The binder covers a patch of a putative F420-dependent enzyme where a short, nonpolar stretch of strand is surrounded by loops and helices bearing charged and aromatic side chains. The starting design is a 78-residue minibinder that meets this surface with two helices. All structures and binding effects described here come from computation, and none has been measured.

Target sequence: MHHQAPLTETEMTFVRHQRVARLATSDAQGTPHAIPVCYAFDGQRFYTPLDEKPKSVSPTRLQRVRNIQARPEVALLIDQYEDDWSHLGYVQVHCHAELIDPGHEAHAHALKLLRVRYVQYRAMLLEQQPVIMLTPTRISAWGPALNNQSKGE

Starting binder sequence: SSEKQKEAVKVALEFIEEVELFIKRVEKLEKLLKKAKKNGGKMTPDERDGAMILSFQIQDFLMDGPEFYKEVVDKILS

Backbone model:
Amino acid sequence: MHHQAPLTETEMTFVRHQRVARLATSDAQGTPHAIPVCYAFDGQRFYTPLDEKPKSVSPTRLQRVRNIQARPEVALLIDQYEDDWSHLGYVQVHCHAELIDPGHEAHAHALKLLRVRYVQYRAMLLEQQPVIMLTPTRISAWGPALNNQSKGE
Amino acid sequence: SSEKQKEAVKVALEFIEEVELFIKRVEKLEKLLKKAKKNGGKMTPDERDGAMILSFQIQDFLMDGPEFYKEVVDKILS
Repeated sequence: MHHQAPLTETEMTFVRHQRVARLATSDAQGTPHAIPVCYAFDGQRFYTPLDEKPKSVSPTRLQRVRNIQARPEVALLIDQYEDDWSHLGYVQVHCHAELIDPGHEAHAHALKLLRVRYVQYRAMLLEQQPVIMLTPTRISAWGPALNNQSKGE
Repeated sequence: SSEKQKEAVKVALEFIEEVELFIKRVEKLEKLLKKAKKNGGKMTPDERDGAMILSFQIQDFLMDGPEFYKEVVDKILS
């Protein structure tokens, strides 16, 4: 199923139940880069943090940051794999990525959501780092897991 | 020049701070894995999230650290 944003309720339920996504970015030459990320979703946008780092170290030392600055169109893949293939599914979200600084109105909101989902972020000094904000534009989704996830979770 | 030397030292110290964080993260992951080993390979959901996050932080250094180190070497040799 392929459609423009926003996510459907079934898709929202699926992405809220997963713990890891894959963030795909590309450099200025189009070379792909993909990494696993933790994320939060507020019904409209996804948020993923940058690592806690010394204040003197620029976030541009991260490839994903340089990639987003050069090419803000990215993809977020959230999937479920099990050996029982009746439980397979994925949601791929094409997004516009922004690096939001601590002064941005959504920055504190993003950190709060992330810290609700992952207690480990509560002990990290993330307030001085940008957050990656991902605004969905187009969704591709597939699998029996999307129909099953909406029940009782 | 003295200015080039100061910049080379500054960048080298920044890289060392990243290495120190990497070492601390590896040590934290080791503690989690040793605890899991004592518990029959089991982790709580929070411990699994912790190991996952530490693994991603370690991966960031392994992926981006070599380019950072190359900059350090280039500035020292310039």

The binder's first helix runs along the target loop from E52 to V57. Its second helix crosses target V20 and the I35 to C38 segment, reaching Y118 and Y121 at one end and R61, R64 and R66 at the other. Every substitution is in the binder, and each mutant is built from and compared with the best design so far.

## Mutant 1: E18I/L21V

Binder E18 forms a salt bridge with target K53 and rests against V57, while binder L21 only grazes the loop. Following E18I/L21V, predicted binding to the target is essentially unaltered, and the starting design is kept. The isoleucine lies against target K53 and V57, and the valine against P54. The salt bridge may be dispensable, or nonpolar contact may make up for it.

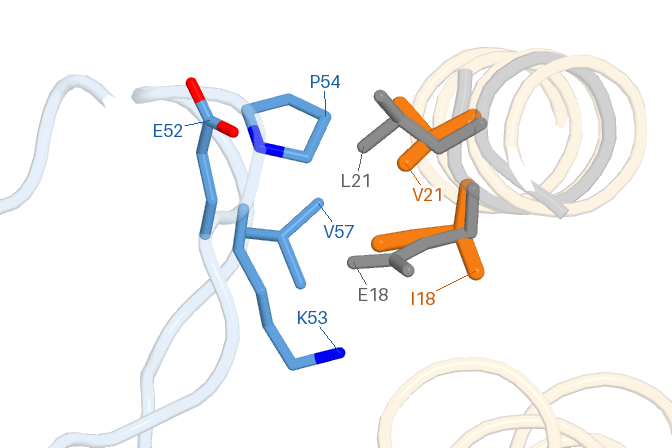
E18I/L21V beside target E52, K53, P54 and V57, with old side chains in gray, new ones in orange and target residues in blue. Only one of the repeated predictions is pictured each time, with dashes for its possible hydrogen bonds; only those that persist from model to model count as bonds in the text.

## Mutant 2: E18P/F68L

Binder E18 again gives up its pairing with target K53, and binder F68, which leans on target R61, becomes smaller. For E18P/F68L, the model expects binding to fall, so neither is retained. The proline touches target V57 and the leucine still meets R61, but binder D64 leaves target L62. Proline probably strains the first helix, and leucine offers arginine no aromatic face.

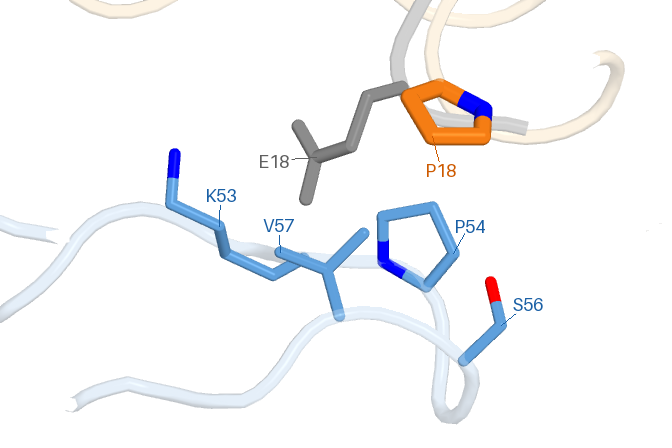
E18P with target K53, P54, S56 and V57.

## Mutant 3: I53W/D60K

Binder I53 nestles among target C38, Y118, Q120 and Y121. Binder D60 touches target L62 and pairs with R64, but also lies near the like-charged D51. In comparison to the best design so far, the binder carrying I53W/D60K shows a large loss of predicted affinity. The model cannot place it reliably. Tryptophan may overfill the pocket, and lysine may exchange repulsion from target D51 for repulsion from R64.

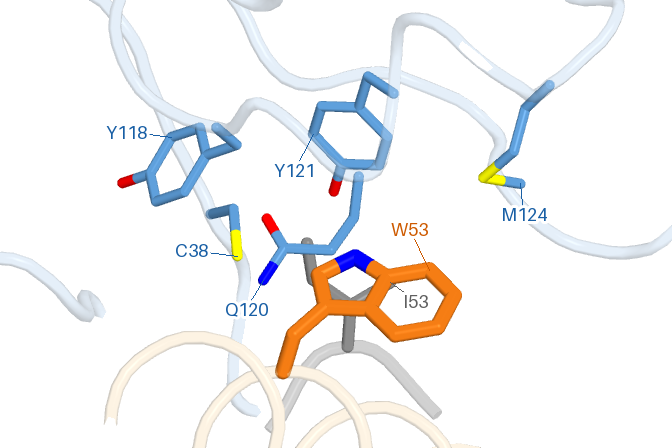
I53W among target C38, Y118, Q120, Y121 and M124.

## Mutant 4: E17D/D46V/L77N

Binder E17 touches target P54 and hydrogen-bonds to S56. Binder D46 contacts target V119 and bonds through its backbone to Q120, while binder L77 has no lasting partner. Looking at E17D/D46V/L77N, the computed verdict is favorable, and all three are carried forward. The aspartate preserves both loop contacts, and the valine keeps the backbone bond but not the V119 contact. The asparagine stays off the interface. These contacts do not explain the gain.

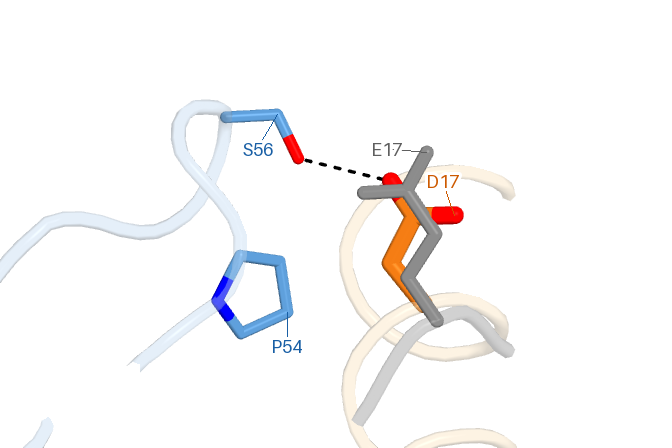
E17D next to target P54 and S56.

## Mutant 5: L21K/D60W/D64L

Binder L21 now sits against target K53 and P54. Binder D60 lies between target D51 and R64, and both it and binder D64 touch target L62. It would seem that L21K/D60W/D64L leaves predicted affinity much lower. No dependable complex emerges, and the mutant is dropped. Plausibly, lysine is unwelcome beside target K53, or two greasy side chains suit an arginine-rich surface less well than two acids.

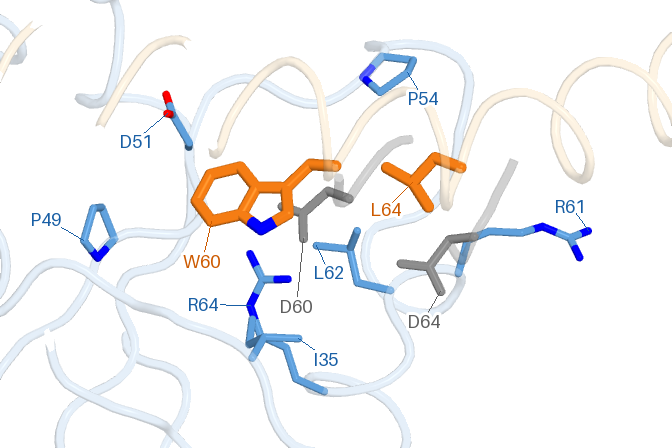
D60W/D64L near target D51, R61, L62 and R64.

## Mutant 6: E14Y/I53R/E67R

Binder E14 contacts target S56, binder I53 fills the pocket by target Y118 and Y121, and binder E67 pairs with target R66. Following E14Y/I53R/E67R, modelled binding is sharply reduced. The binder's placement becomes uncertain, so any explanation is tentative. One new arginine would put charge into a largely nonpolar pocket, and the other would turn a salt bridge into a repulsion.

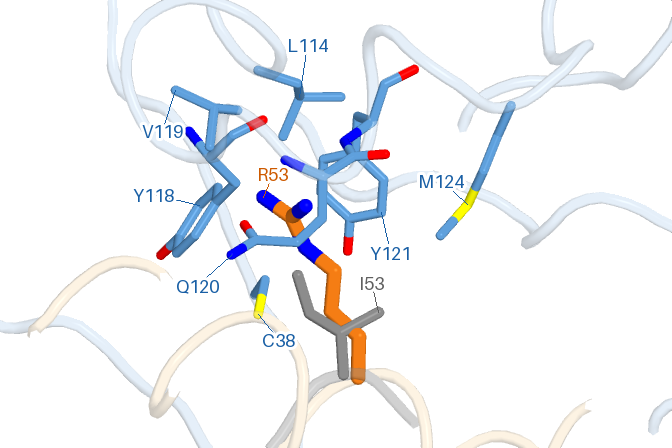
I53R, laid onto the earlier design's pose, with target C38, Y118, Q120, Y121 and M124.

## Mutant 7: R25F/E67Y

Binder R25 donates a hydrogen bond to the backbone of target E52, and binder E67 is the partner of target R66. For R25F/E67Y, the model expects binding to fall, and the pair is set aside. The phenylalanine only brushes target E52, and the tyrosine finds no stable partner. New contacts elsewhere, including binder Q57 with target M124, apparently do not repay the loss of two polar interactions.

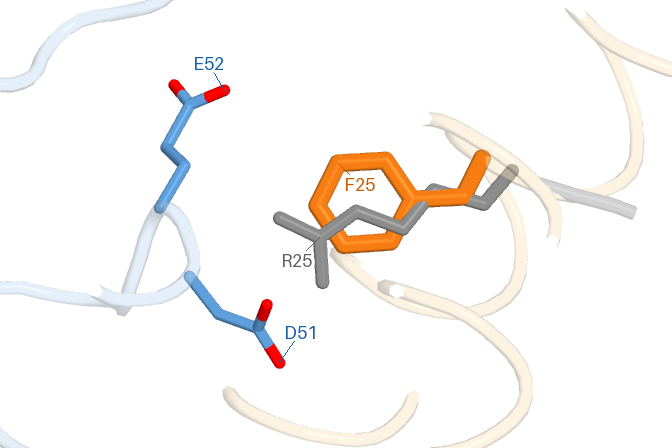
R25F beside target D51 and E52.

## Mutant 8: L21F/F56T

Binder L21 lies on target K53 and P54, and binder F56 covers target V20, P36, V37 and C38. In comparison to the best design so far, the binder carrying L21F/F56T shows no real change in predicted affinity and is not adopted. The threonine hydrogen-bonds to the backbone of target P36, and the new phenylalanine spans target E52 to P54. Binder M52 also reaches target P36 and binder D64 pairs with R66, although contacts with target Y118 and I35 lapse. The gains may offset the missing ring at position 56.

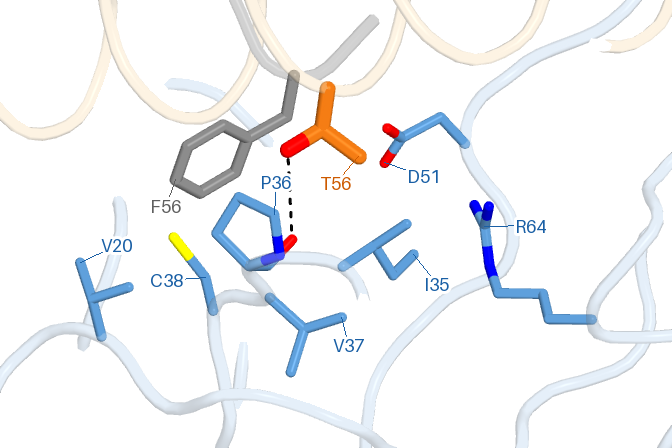
F56T over target V20, P36, V37 and C38.

## Mutant 9: I53M/M63Y

Binder I53 occupies its pocket, and binder M63 rests on target H33 and I35. Looking at I53M/M63Y, the computed verdict is unfavorable. The methionine at position 53 reaches the same pocket residues, while the tyrosine keeps target H33 and trades I35 for Q63. With so little lost, the cause is unclear, though flexible methionine may fit less snugly than branched isoleucine.

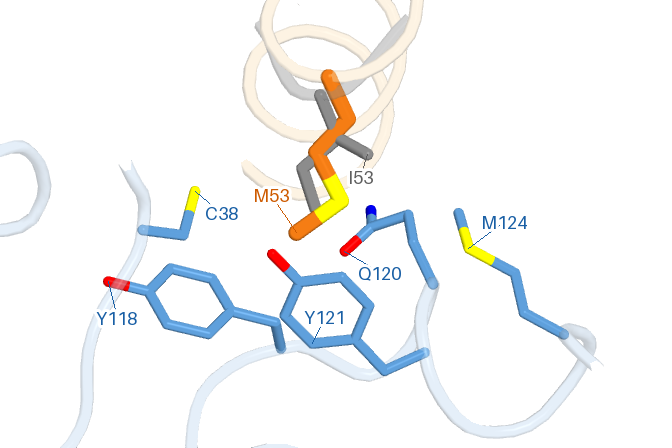
I53M among target C38, Y118, Q120, Y121 and M124.

## Mutant 10: R25M/D64N

Binder R25 bonds to the backbone of target E52, and binder D64 adjoins target L62. It would seem that R25M/D64N leaves predicted affinity far lower. The model settles on no trustworthy arrangement. Methionine cannot supply the arginine's hydrogen bond, and asparagine removes a negative charge near the target's arginines. Either could matter, as each has a similar length to the residue it replaces but different chemistry.

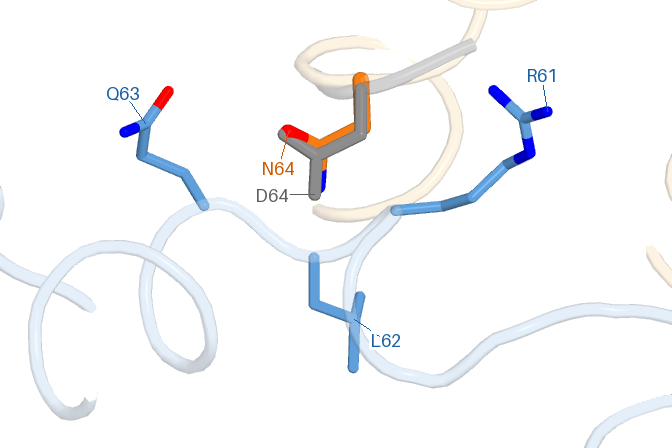
D64N, laid onto the earlier design's pose, with target R61, L62 and Q63.

## Mutant 11: R25K/Q57R/Q59H

Binder R25 holds the backbone of target E52, binder Q57 touches target D51, and binder Q59 skims target P36. Following R25K/Q57R/Q59H, predicted binding is greatly reduced. The lysine forms a salt bridge with target E52 and the arginine with both D51 and E52, while the histidine makes no consistent contact. However, binder M63 leaves target H33 and I35, and binder E67 loses target R66. The new ion pairs may come at the cost of seating the far end of the second helix.

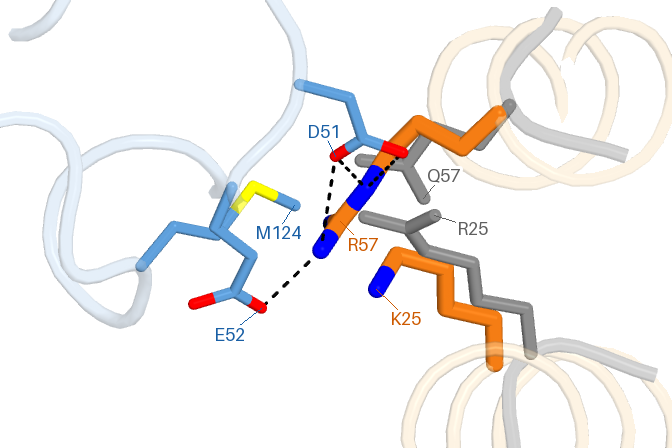
Q57R/R25K with target D51, E52 and M124.

## Mutant 12: F56Y/E71Q

Binder F56 lies across target V20 and P36 to C38, and binder E71 forms a salt bridge with target R61. For F56Y/E71Q, the model expects binding to fall steeply. The tyrosine keeps the nonpolar contacts except target C38, and the glutamine retains a hydrogen bond to R61. Binder E67 also parts from target R66. Weaker pairing with the arginines is a likely cause, though the added hydroxyl may also sit poorly on a nonpolar patch.

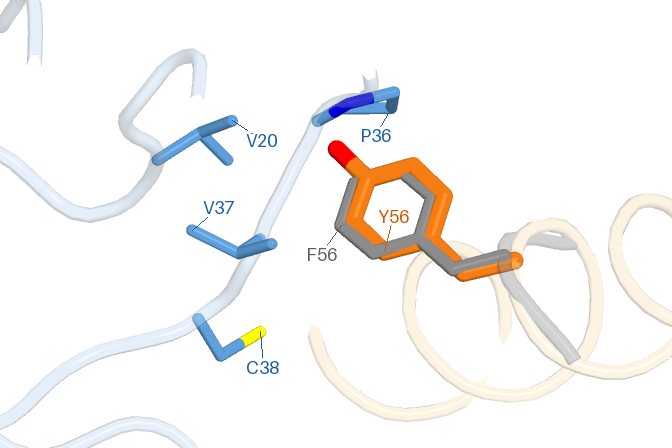
F56Y over target V20, P36, V37 and C38.

## Mutant 13: L21M/D60S

Binder L21 contacts target K53 and P54, while binder D60 is attracted by target R64 and repelled by D51. In comparison to the best design so far, the binder carrying L21M/D60S shows a gain in predicted affinity, and both substitutions are carried forward. The methionine lies along target E52 and P54. The serine hydrogen-bonds to both target D51 and R64. A small neutral hydroxyl plausibly suits a spot between opposite charges, although its effect cannot be separated from the methionine's.

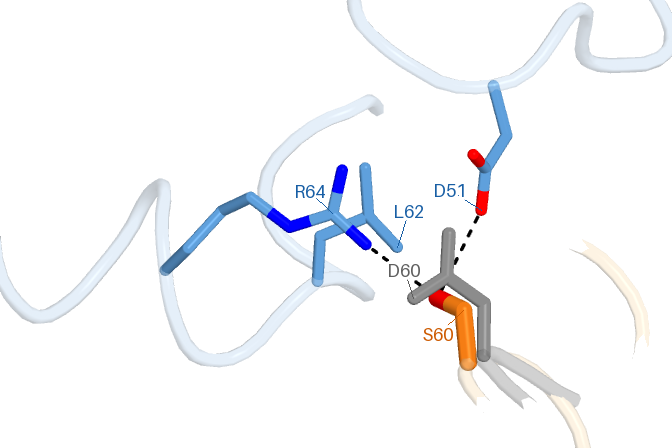
D60S with target D51, L62 and R64.

## Mutant 14: M21H/F56S

Binder M21 rests on target E52 and P54, and binder F56 covers the patch around target P36. Looking at M21H/F56S, the computed verdict is unfavorable. The histidine spans target E52 to P54, and the serine bonds to the backbone of target P36, but contacts with target I35 and L62 disappear. Mutant 8 tolerates a small residue at position 56, so the difference may lie in threonine's extra methyl group or in the less polar ring at position 21.

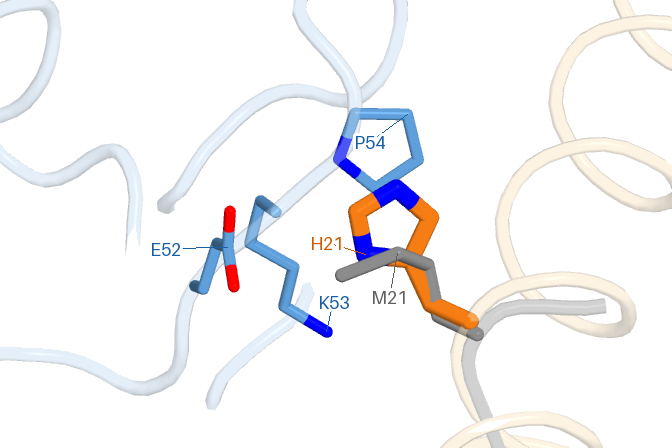
M21H against target E52, K53 and P54.

## Mutant 15: D17E/I53L

Binder D17, which touches target P54 and bonds to S56, reverts to glutamate, and binder I53 changes shape within its pocket. It would seem that D17E/I53L leaves predicted affinity lower. The glutamate makes the same loop contacts, but the leucine meets only target Y121 and M124, abandoning C38, Y118 and Q120. Contacts from binder E18 and Q57 also lapse. The branching of isoleucine probably fits the pocket better, though the reversion may contribute.

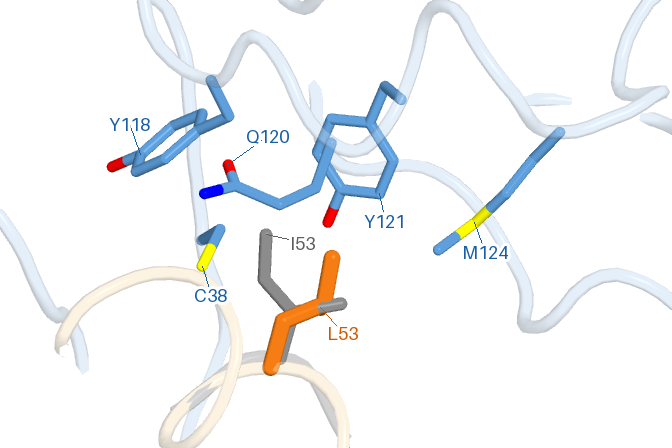
I53L with target C38, Y118, Q120, Y121 and M124.

## Mutant 16: M52D/I53Y

Binder M52 sits on target V20, next to binder I53 in the pocket by target C38 and Y121. Following M52D/I53Y, modelled binding is heavily reduced. No credible docking remains. Aspartate would press a charge against a nonpolar valine, and tyrosine, like tryptophan earlier, may be too bulky for the pocket.

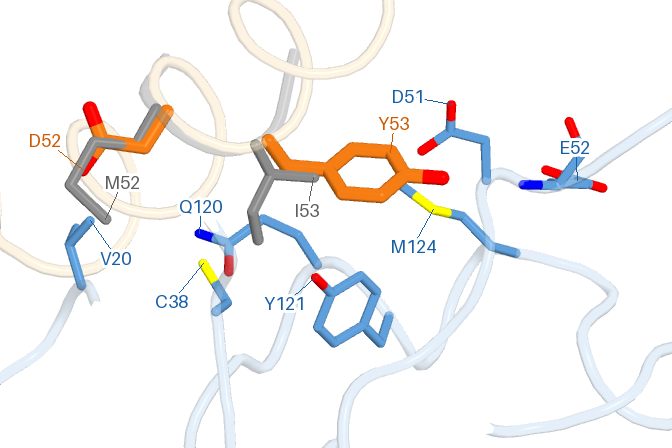
I53Y/M52D, laid onto the earlier design's pose, with target V20, C38, Q120 and Y121.

## Mutant 17: V11L/F68M

Binder V11 is only just in reach of target R61, whereas binder F68 lies against it. For V11L/F68M, the model expects binding to fall markedly. The leucine remains marginal, and the methionine leaves target R61 and merely brushes V57. Binder D64 loses its hydrogen bond to the backbone of target Q63. Together with mutant 2, this suggests that an aromatic ring helps steady this end of the interface.

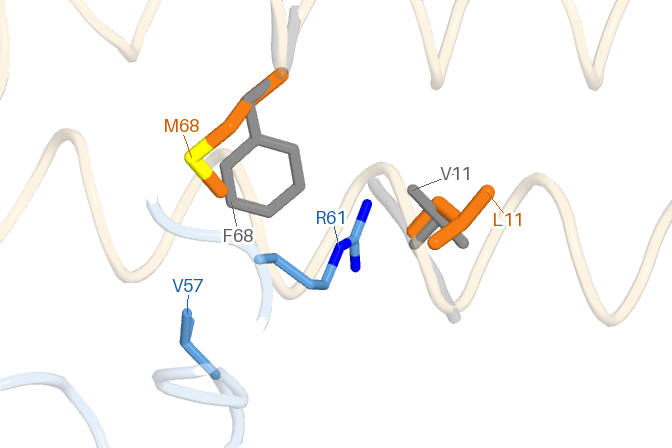
F68M/V11L near target V57 and R61.

## Mutant 18: E18G/S60D

Binder E18 pairs with target K53 and touches V57, and binder S60 bridges target D51 and R64. In comparison to the best design so far, the binder carrying E18G/S60D shows a loss of predicted affinity. Glycine hardly reaches the loop, and binder M21 slips off target E52. The restored aspartate regains its salt bridge to target R64 along with its repulsion from D51. The result fits a preference for serine here, but glycine may also loosen the first helix.

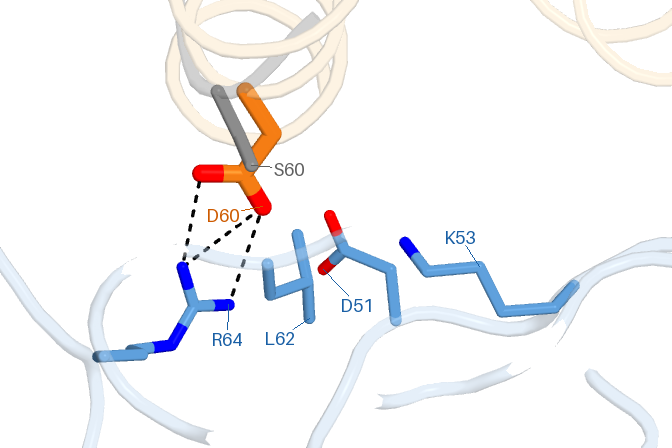
S60D with target D51, K53, L62 and R64.

## Mutant 19: E18Q/R25H

Binder E18 contacts target K53 and V57, and binder R25 bonds to the backbone of target E52. Looking at E18Q/R25H, the computed verdict is favorable, and both are kept. The glutamine only grazes the loop, while the histidine hydrogen-bonds to target E52. Binder K24 now forms a salt bridge with target E52, binder Q57 bonds to its backbone, and binder I53 reaches target M124. Contacts from binder F56 to target C38 and from binder M63 to target H33 and I35 are lost. The richer network around target E52 may outweigh these losses and the missing K53 salt bridge.

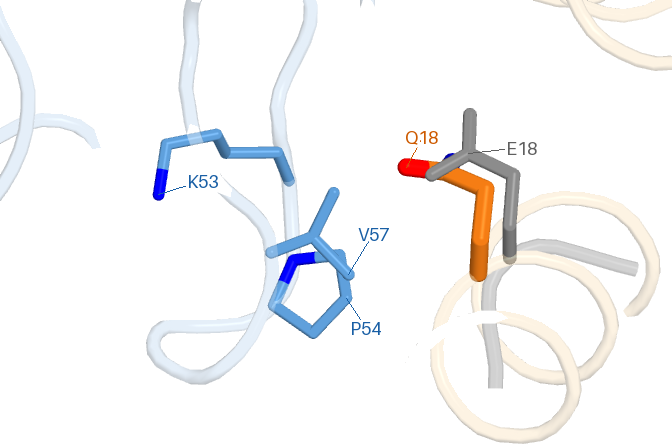
E18Q beside target K53, P54 and V57.

## The resulting design

Mutant 19 is the best design overall, carrying E17D/E18Q/L21M/R25H/D46V/D60S/L77N. It is predicted to bind far better than the starting design, and its interface is modelled with confidence.

Final binder sequence: SSEKQKEAVKVALEFIDQVEMFIKHVEKLEKLLKKAKKNGGKMTPVERDGAMILSFQIQSFLMDGPEFYKEVVDKINS

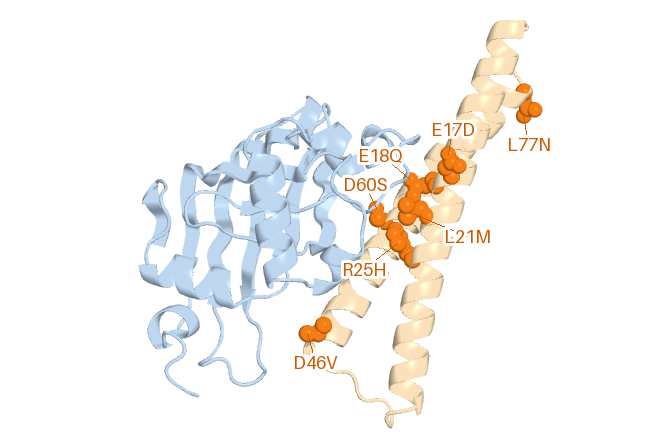
The final complex, with the target in pale blue, the binder in pale orange and side chains that differ from the start as orange spheres.

## What the target favors

Because substitutions always come in groups, preferences at single positions are inferences. At the center, the predictions favor binder I53 in the pocket formed by target C38, Y118, Y121 and M124. Every mutant replacing it fares worse, especially those with an aromatic or charged residue there. Binder M52 and F56 cover the nonpolar patch around target V20 and P36, although threonine at position 56 is tolerated alongside F21. Between target D51 and R64, the predictions favor a small, neutral hydrogen-bonding residue at binder position 60 over a charged or bulky one.

Facing the target's arginines, they favor keeping the binder's acidic D49, D64, E67 and E71, with aromatic F68 against target R61. Along the target's E52 to V57 loop, they favor binder D17 bonded to target S56, methionine at position 21, and binder K24, H25 and Q57 gathered around target E52. Position 18 needs no charge, but proline and glycine are best avoided there, as are nonpolar residues at position 25 and added salt bridges that come at the expense of contacts along the second helix.